Side-chain swaps in a minibinder against a Nudix hydrolase domain

The target was a Nudix hydrolase domain-containing protein from the Terrabacteria group: MVVSAGLLLHRTGPSGPEVFLAHMGGPFWRNRPRAWSIPKGLVEAGEQPDATALREFAEEIGVPAPVGAADLTDLGEFRQASGKRVRVFAAAASGFSVDTVRSNTVRLELPRGSGRFVEVPEVDDARWVGVDQARELVVAGQVPALDALVALGS

The starting binder had 89 residues: SEELMQLLRDIVDVINDHLDDFKRVFGEFAEVAKTGTDEDVEAFARSKRPGMFSALYDVAKKNGISYADALKTAADIYKYMHNHWDIYQ

The site combined exposed hydrophobic side chains with several arginines. Helices 1 and 4 of the binder lay across target P27, F28, V106, L108 and L110, while binder D13 and D76 formed salt bridges to target R30 and R112, respectively. The binder's C-terminal tail reached target M24, W29 and Q80. All structures and outcomes here were computed rather than measured, so every effect on binding is a prediction. Each design was built from, and compared with, the best one so far, called the incumbent.

The predicted verdict on H84K was a large improvement. Histidine, at the end of helix 4, had made no lasting contact with the target. Lysine formed salt bridges to target E60 and E122 and a backbone hydrogen bond to target K40. Its long, positively charged side chain probably suited an acidic patch that the shorter, mostly neutral histidine could not use. This design became the incumbent.

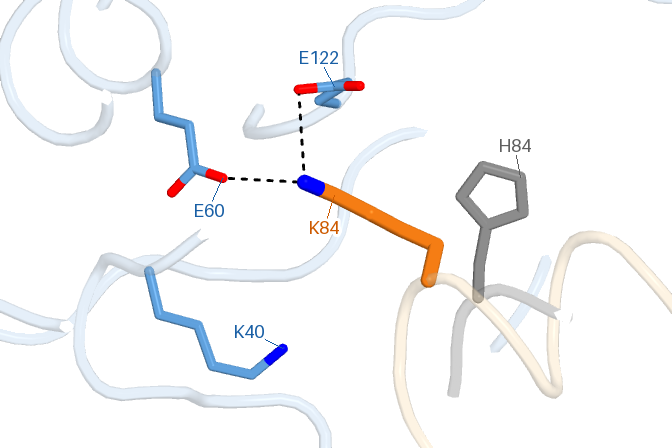
H84K beside target K40, E60 and E122, with the old side chain in gray, the new one in orange and target residues in blue. Here and below, any dashes link polar atoms that lie close in one sampled model; the text counts only contacts that most of the models share.

Modelling D86S suggested unchanged binding. In the tail, aspartate had rested against target Q80 and hydrogen-bonded to the backbone of target A81 and S82. Serine kept only the Q80 contact, implying that the charge and those bonds were dispensable. The incumbent stayed.

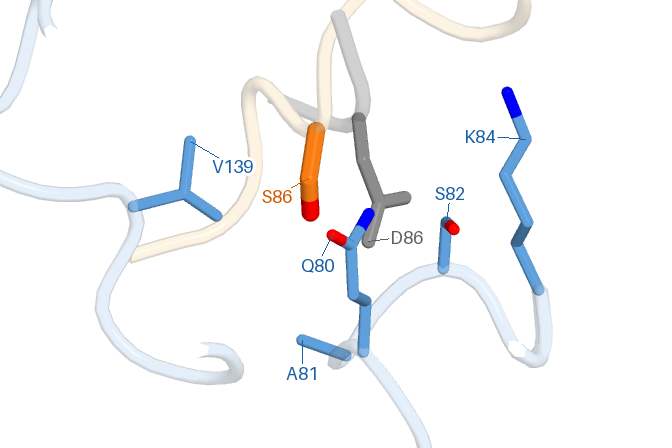
D86S with target Q80, A81 and S82.

In a word, the prediction for T73W was neutral. The helix 4 threonine had touched target P111 and hydrogen-bonded to the backbone of target R112. Tryptophan spread over target L110, P111 and R116, but the binder shifted and its L4 and L7 left L110. Gains and losses may have cancelled, and the swap was not kept.

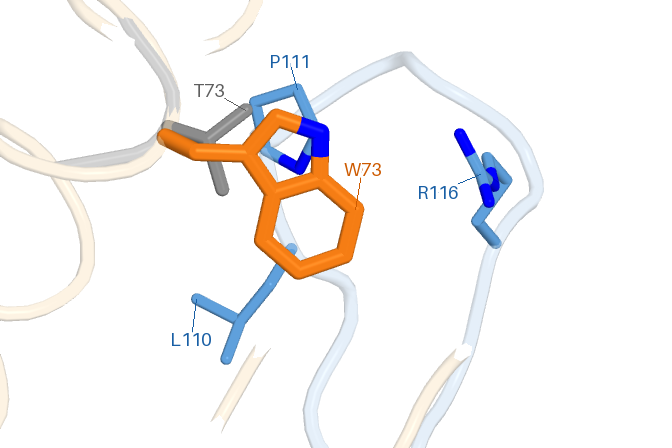
T73W with target L110, P111 and R116, the old binder laid onto the new pose.

K72Y amounted to a neutral change in predicted binding. Tyrosine lay against target R112 as the helix 4 lysine had, so a ring apparently offered nothing extra. Lysine remained.

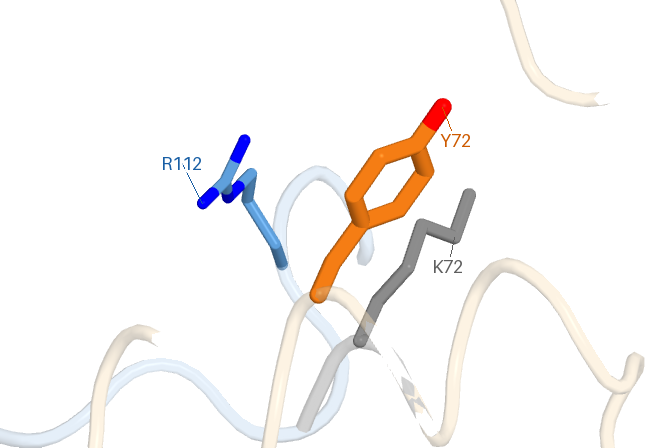
K72Y beside target R112.

The calculation for Q89Y pointed to about the same binding. The terminal glutamine had only grazed target A81, whereas tyrosine leaned on target R32 and hydrogen-bonded to it. Binder D86 meanwhile lost its bond to A81, perhaps offsetting the gain. The swap was set aside.

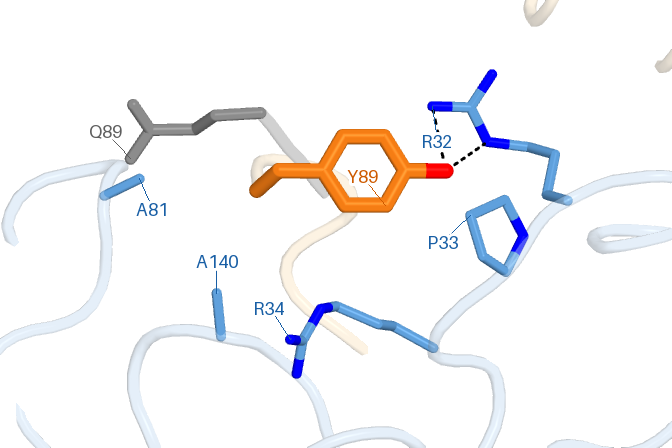
Q89Y with target R32, R34 and A81.

For D86T, the prediction in a word was worse. Threonine touched target S82 but gave up aspartate's backbone bonds and its contact with target Q80. Serine had lost those bonds harmlessly while staying on Q80, so threonine's extra methyl group may have fitted poorly here. Aspartate was retained.

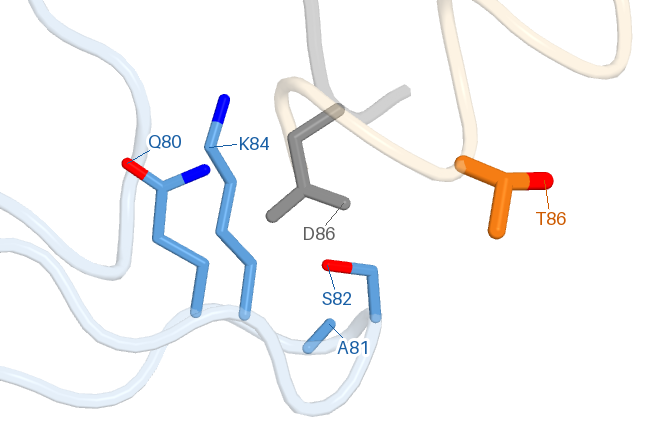
D86T with target Q80, A81 and S82.

The computed verdict on D69A was an improvement. Both residues sat against target P111 from helix 4, so the contacts alone did not explain it. Plausibly, a methyl group suited the nonpolar proline ring better than a carboxylate, which is costly to withdraw from water. The swap joined H84K in the incumbent.

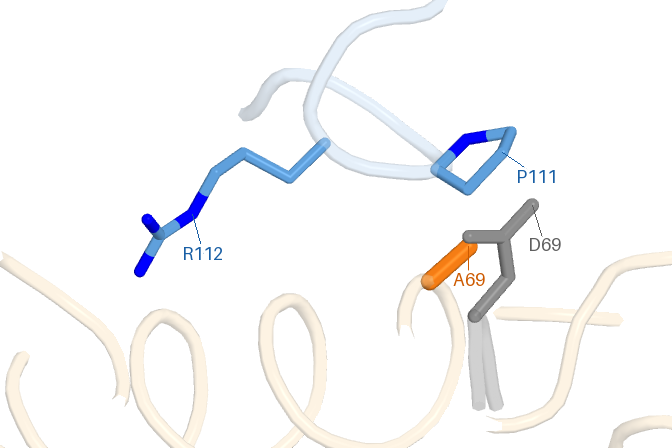
D69A beside target P111 and R112.

Modelling I87H suggested no real change in binding. The tail isoleucine had touched target W29 and made a backbone hydrogen bond to target R32. In a shifted pose, histidine instead met target L42 and hydrogen-bonded to the target's own K84. The exchange seemed even and was not adopted.

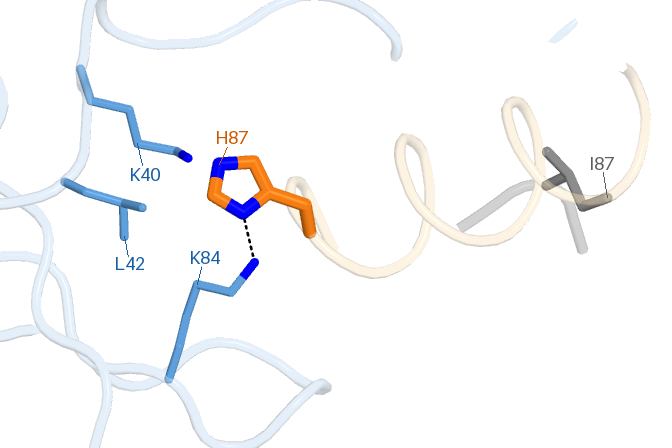
I87H with target K40, L42 and K84, the old binder laid onto the new pose.

Neutral best described the predicted effect of E3Q. Glutamate, early in helix 1, had only brushed target R116, and glutamine found no steady partner. Little appeared to be at stake, and the incumbent stood.

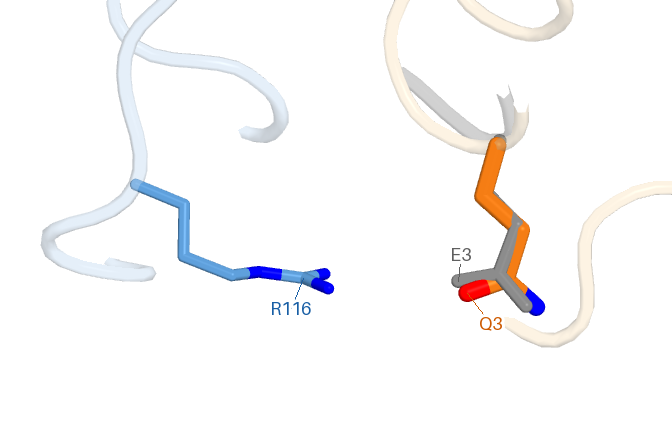
E3Q with target R116.

R9K came out as a neutral change in the model. Either side chain reached from helix 1 to target P27 and R30. Lysine avoided arginine's close approach to the like charge of R30, but without evident benefit, so arginine stayed.

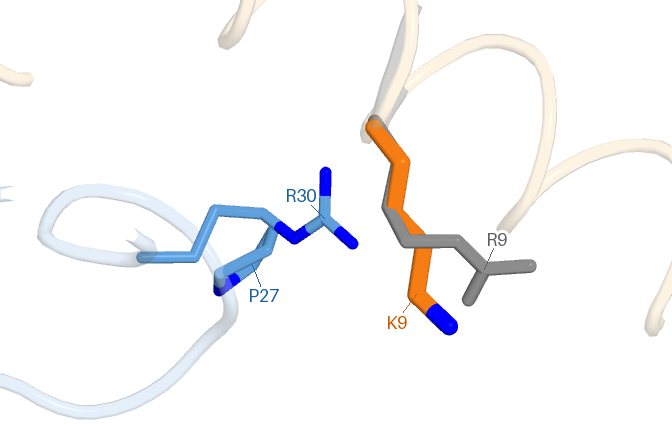
R9K beside target P27 and R30.

The calculation for V12W+Y88L suggested poorer binding. In helix 1, valine had touched target P27 and F28; tryptophan kept F28 and hydrogen-bonded to its backbone, while binder N16 lost its own bond there. In the tail, leucine kept tyrosine's contact with target S82 but not A81. This design could not separate the swaps, and both were dropped.

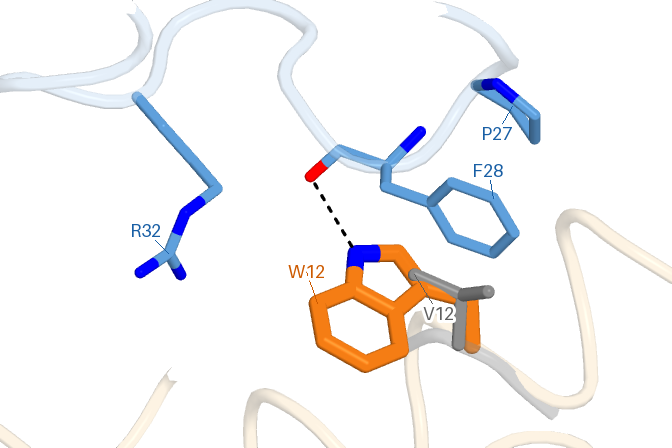
V12W with target P27, F28 and R32.

Put in a word, L4Y+D86L was predicted to be worse. The helix 1 leucine had nestled against target L110, R116 and V118. Tyrosine hydrogen-bonded to the backbone of L110 and R116, but the binder moved and its L7 left target L110 and P111. Leucine at 86 lost aspartate's contacts and scarcely reached target S82. Either swap could have been responsible, and neither was kept.

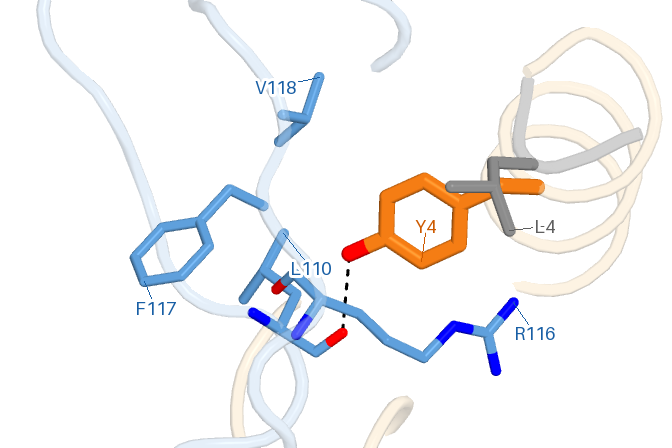
L4Y with target L110, R116, F117 and V118, the old binder laid onto the new pose.

The predicted verdict on K84G was a setback. Removing the binder's lysine erased its salt bridges, which in the incumbent reached target E56 as well as E60 and E122. Glycine only skimmed the target and may also have loosened the helix end. The result supported charge pairing as the source of the earlier gain, and lysine stayed.

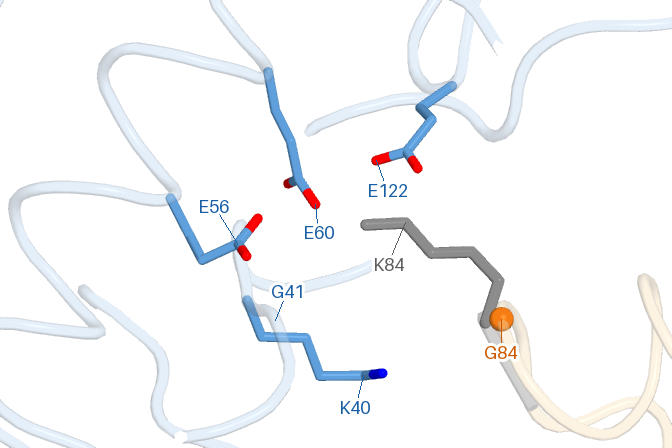
K84G with target K40, E56, E60 and E122.

Modelling Y88F indicated unchanged binding. Tyrosine had lain on target A81 and S82, whereas phenylalanine, in an altered pose, settled among target M24, A35, W36, S37 and V139. Helix 1 lost contacts with target P27 and R30, possibly balancing the broader packing. The incumbent held.

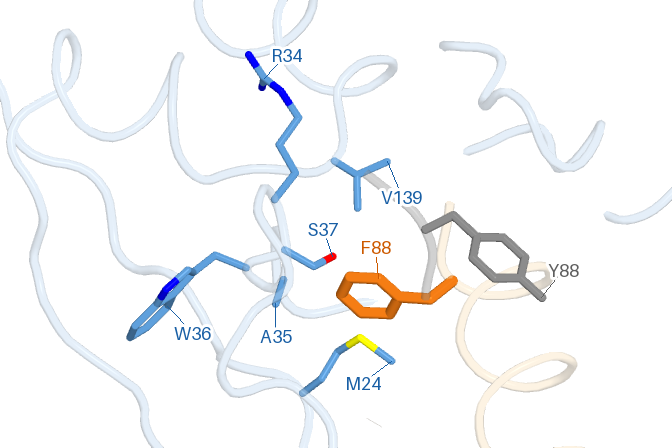
Y88F with target M24, A35, W36, S37 and V139, the old binder laid onto the new pose.

In brief, the prediction for K72I+Y80R was far worse. In helix 4, lysine had touched target R112, and tyrosine had covered target F28 and V106. The new design could not be placed reliably on the target, so its contacts were unknown. Since position 72 had tolerated tyrosine, putting a charge in place of the ring at 80 was the likelier cause, though it was not tested alone. Both swaps were discarded.

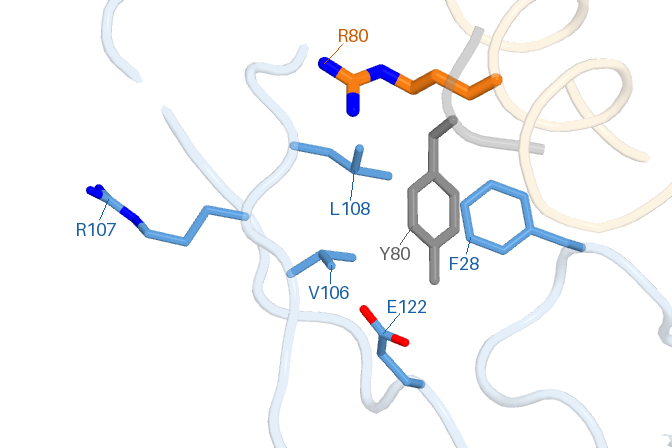
Y80R with target F28, V106, L108 and E122.

N16W+H82S amounted to a predicted improvement. In helix 1, tryptophan preserved asparagine's hydrogen bond to the backbone of target F28 and its packing against target R32, trading a hydrogen bond to R32 for contact with target W29. Serine in helix 4 made the same backbone bond to target K84 as histidine had. Elsewhere, binder Y80 gained a hydrogen bond to target E122, and binder W85 met F28. Added aromatic packing was a plausible cause, but neither swap was isolated. Both entered the incumbent.

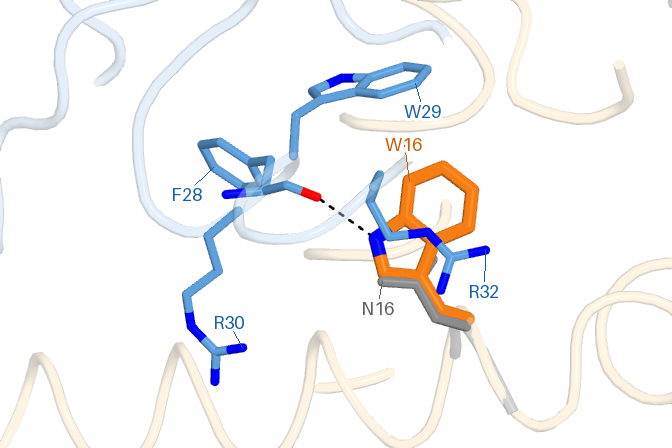
N16W with target F28, W29, R30 and R32.

Modelling V12W alone suggested poorer binding. Like valine, tryptophan touched target F28, but it again bonded to that residue's backbone while binder position 16 lost its bond. Binder Y80 also parted from target F28 and E122. The bulky ring probably crowded its neighbours, and it was rejected.

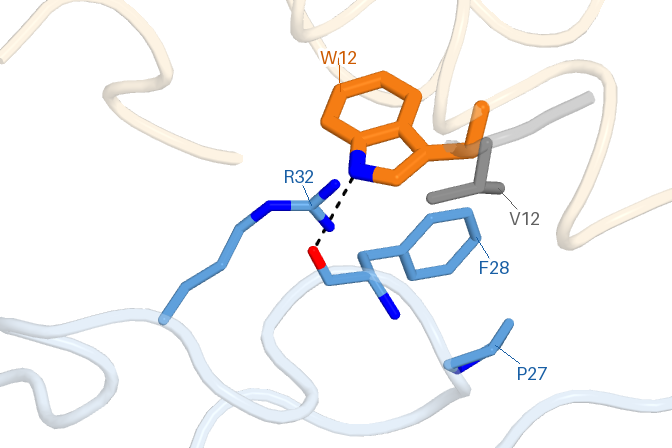
V12W beside target P27, F28 and R32.

In a word, V12L was predicted to be neutral. Leucine kept valine's contact with target F28 and added target P27. The position seemed to accept a modestly larger aliphatic group without rewarding it, so valine remained.

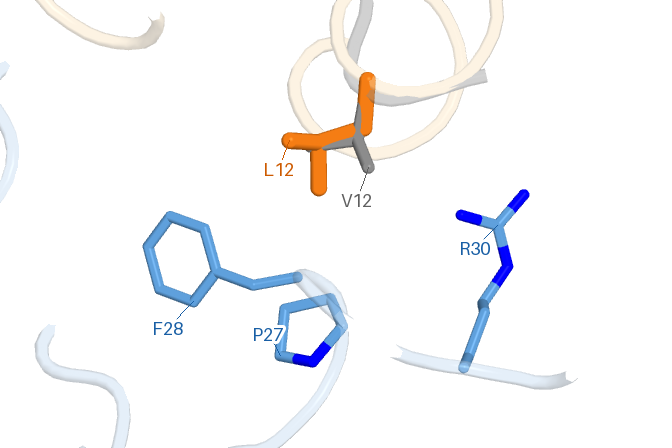
V12L with target P27, F28 and R30.

The best design overall carried N16W+D69A+H82S+H84K. It was predicted to bind far better than the start, and its interface was modelled with confidence.

Its sequence was: SEELMQLLRDIVDVIWDHLDDFKRVFGEFAEVAKTGTDEDVEAFARSKRPGMFSALYDVAKKNGISYAAALKTAADIYKYMSNKWDIYQ

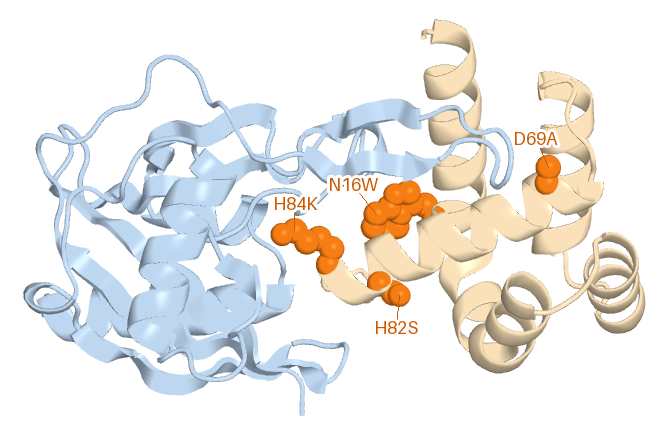
The whole final complex, with the target in pale blue, the binder in pale orange and the side chains that differ from the start as orange spheres.

Taken together, the predictions favored a lysine at binder position 84, facing target E60 and E122, and a small nonpolar residue at 69, against target P111. Around target F28 and W29, they favored aromatic binder residues: Y80, the unvaried W85, and W16, whose benefit was seen only together with H82S. Binder position 12 suited a modest aliphatic side chain, valine or leucine. Binder L4, L7 and L8 covered target L110, and binder D13 and D76 paired with target R30 and R112, although none of these was tested alone.

The predictions argued against glycine at binder position 84, tryptophan at 12 and threonine at 86, where aspartate or serine served. Paired swaps also cast doubt on arginine at 80 and, less clearly, on tyrosine at 4 and leucine at 86. New contacts at 73, 87, 88 and 89 brought no expected gain in binding, perhaps because each came at the expense of contacts already in place.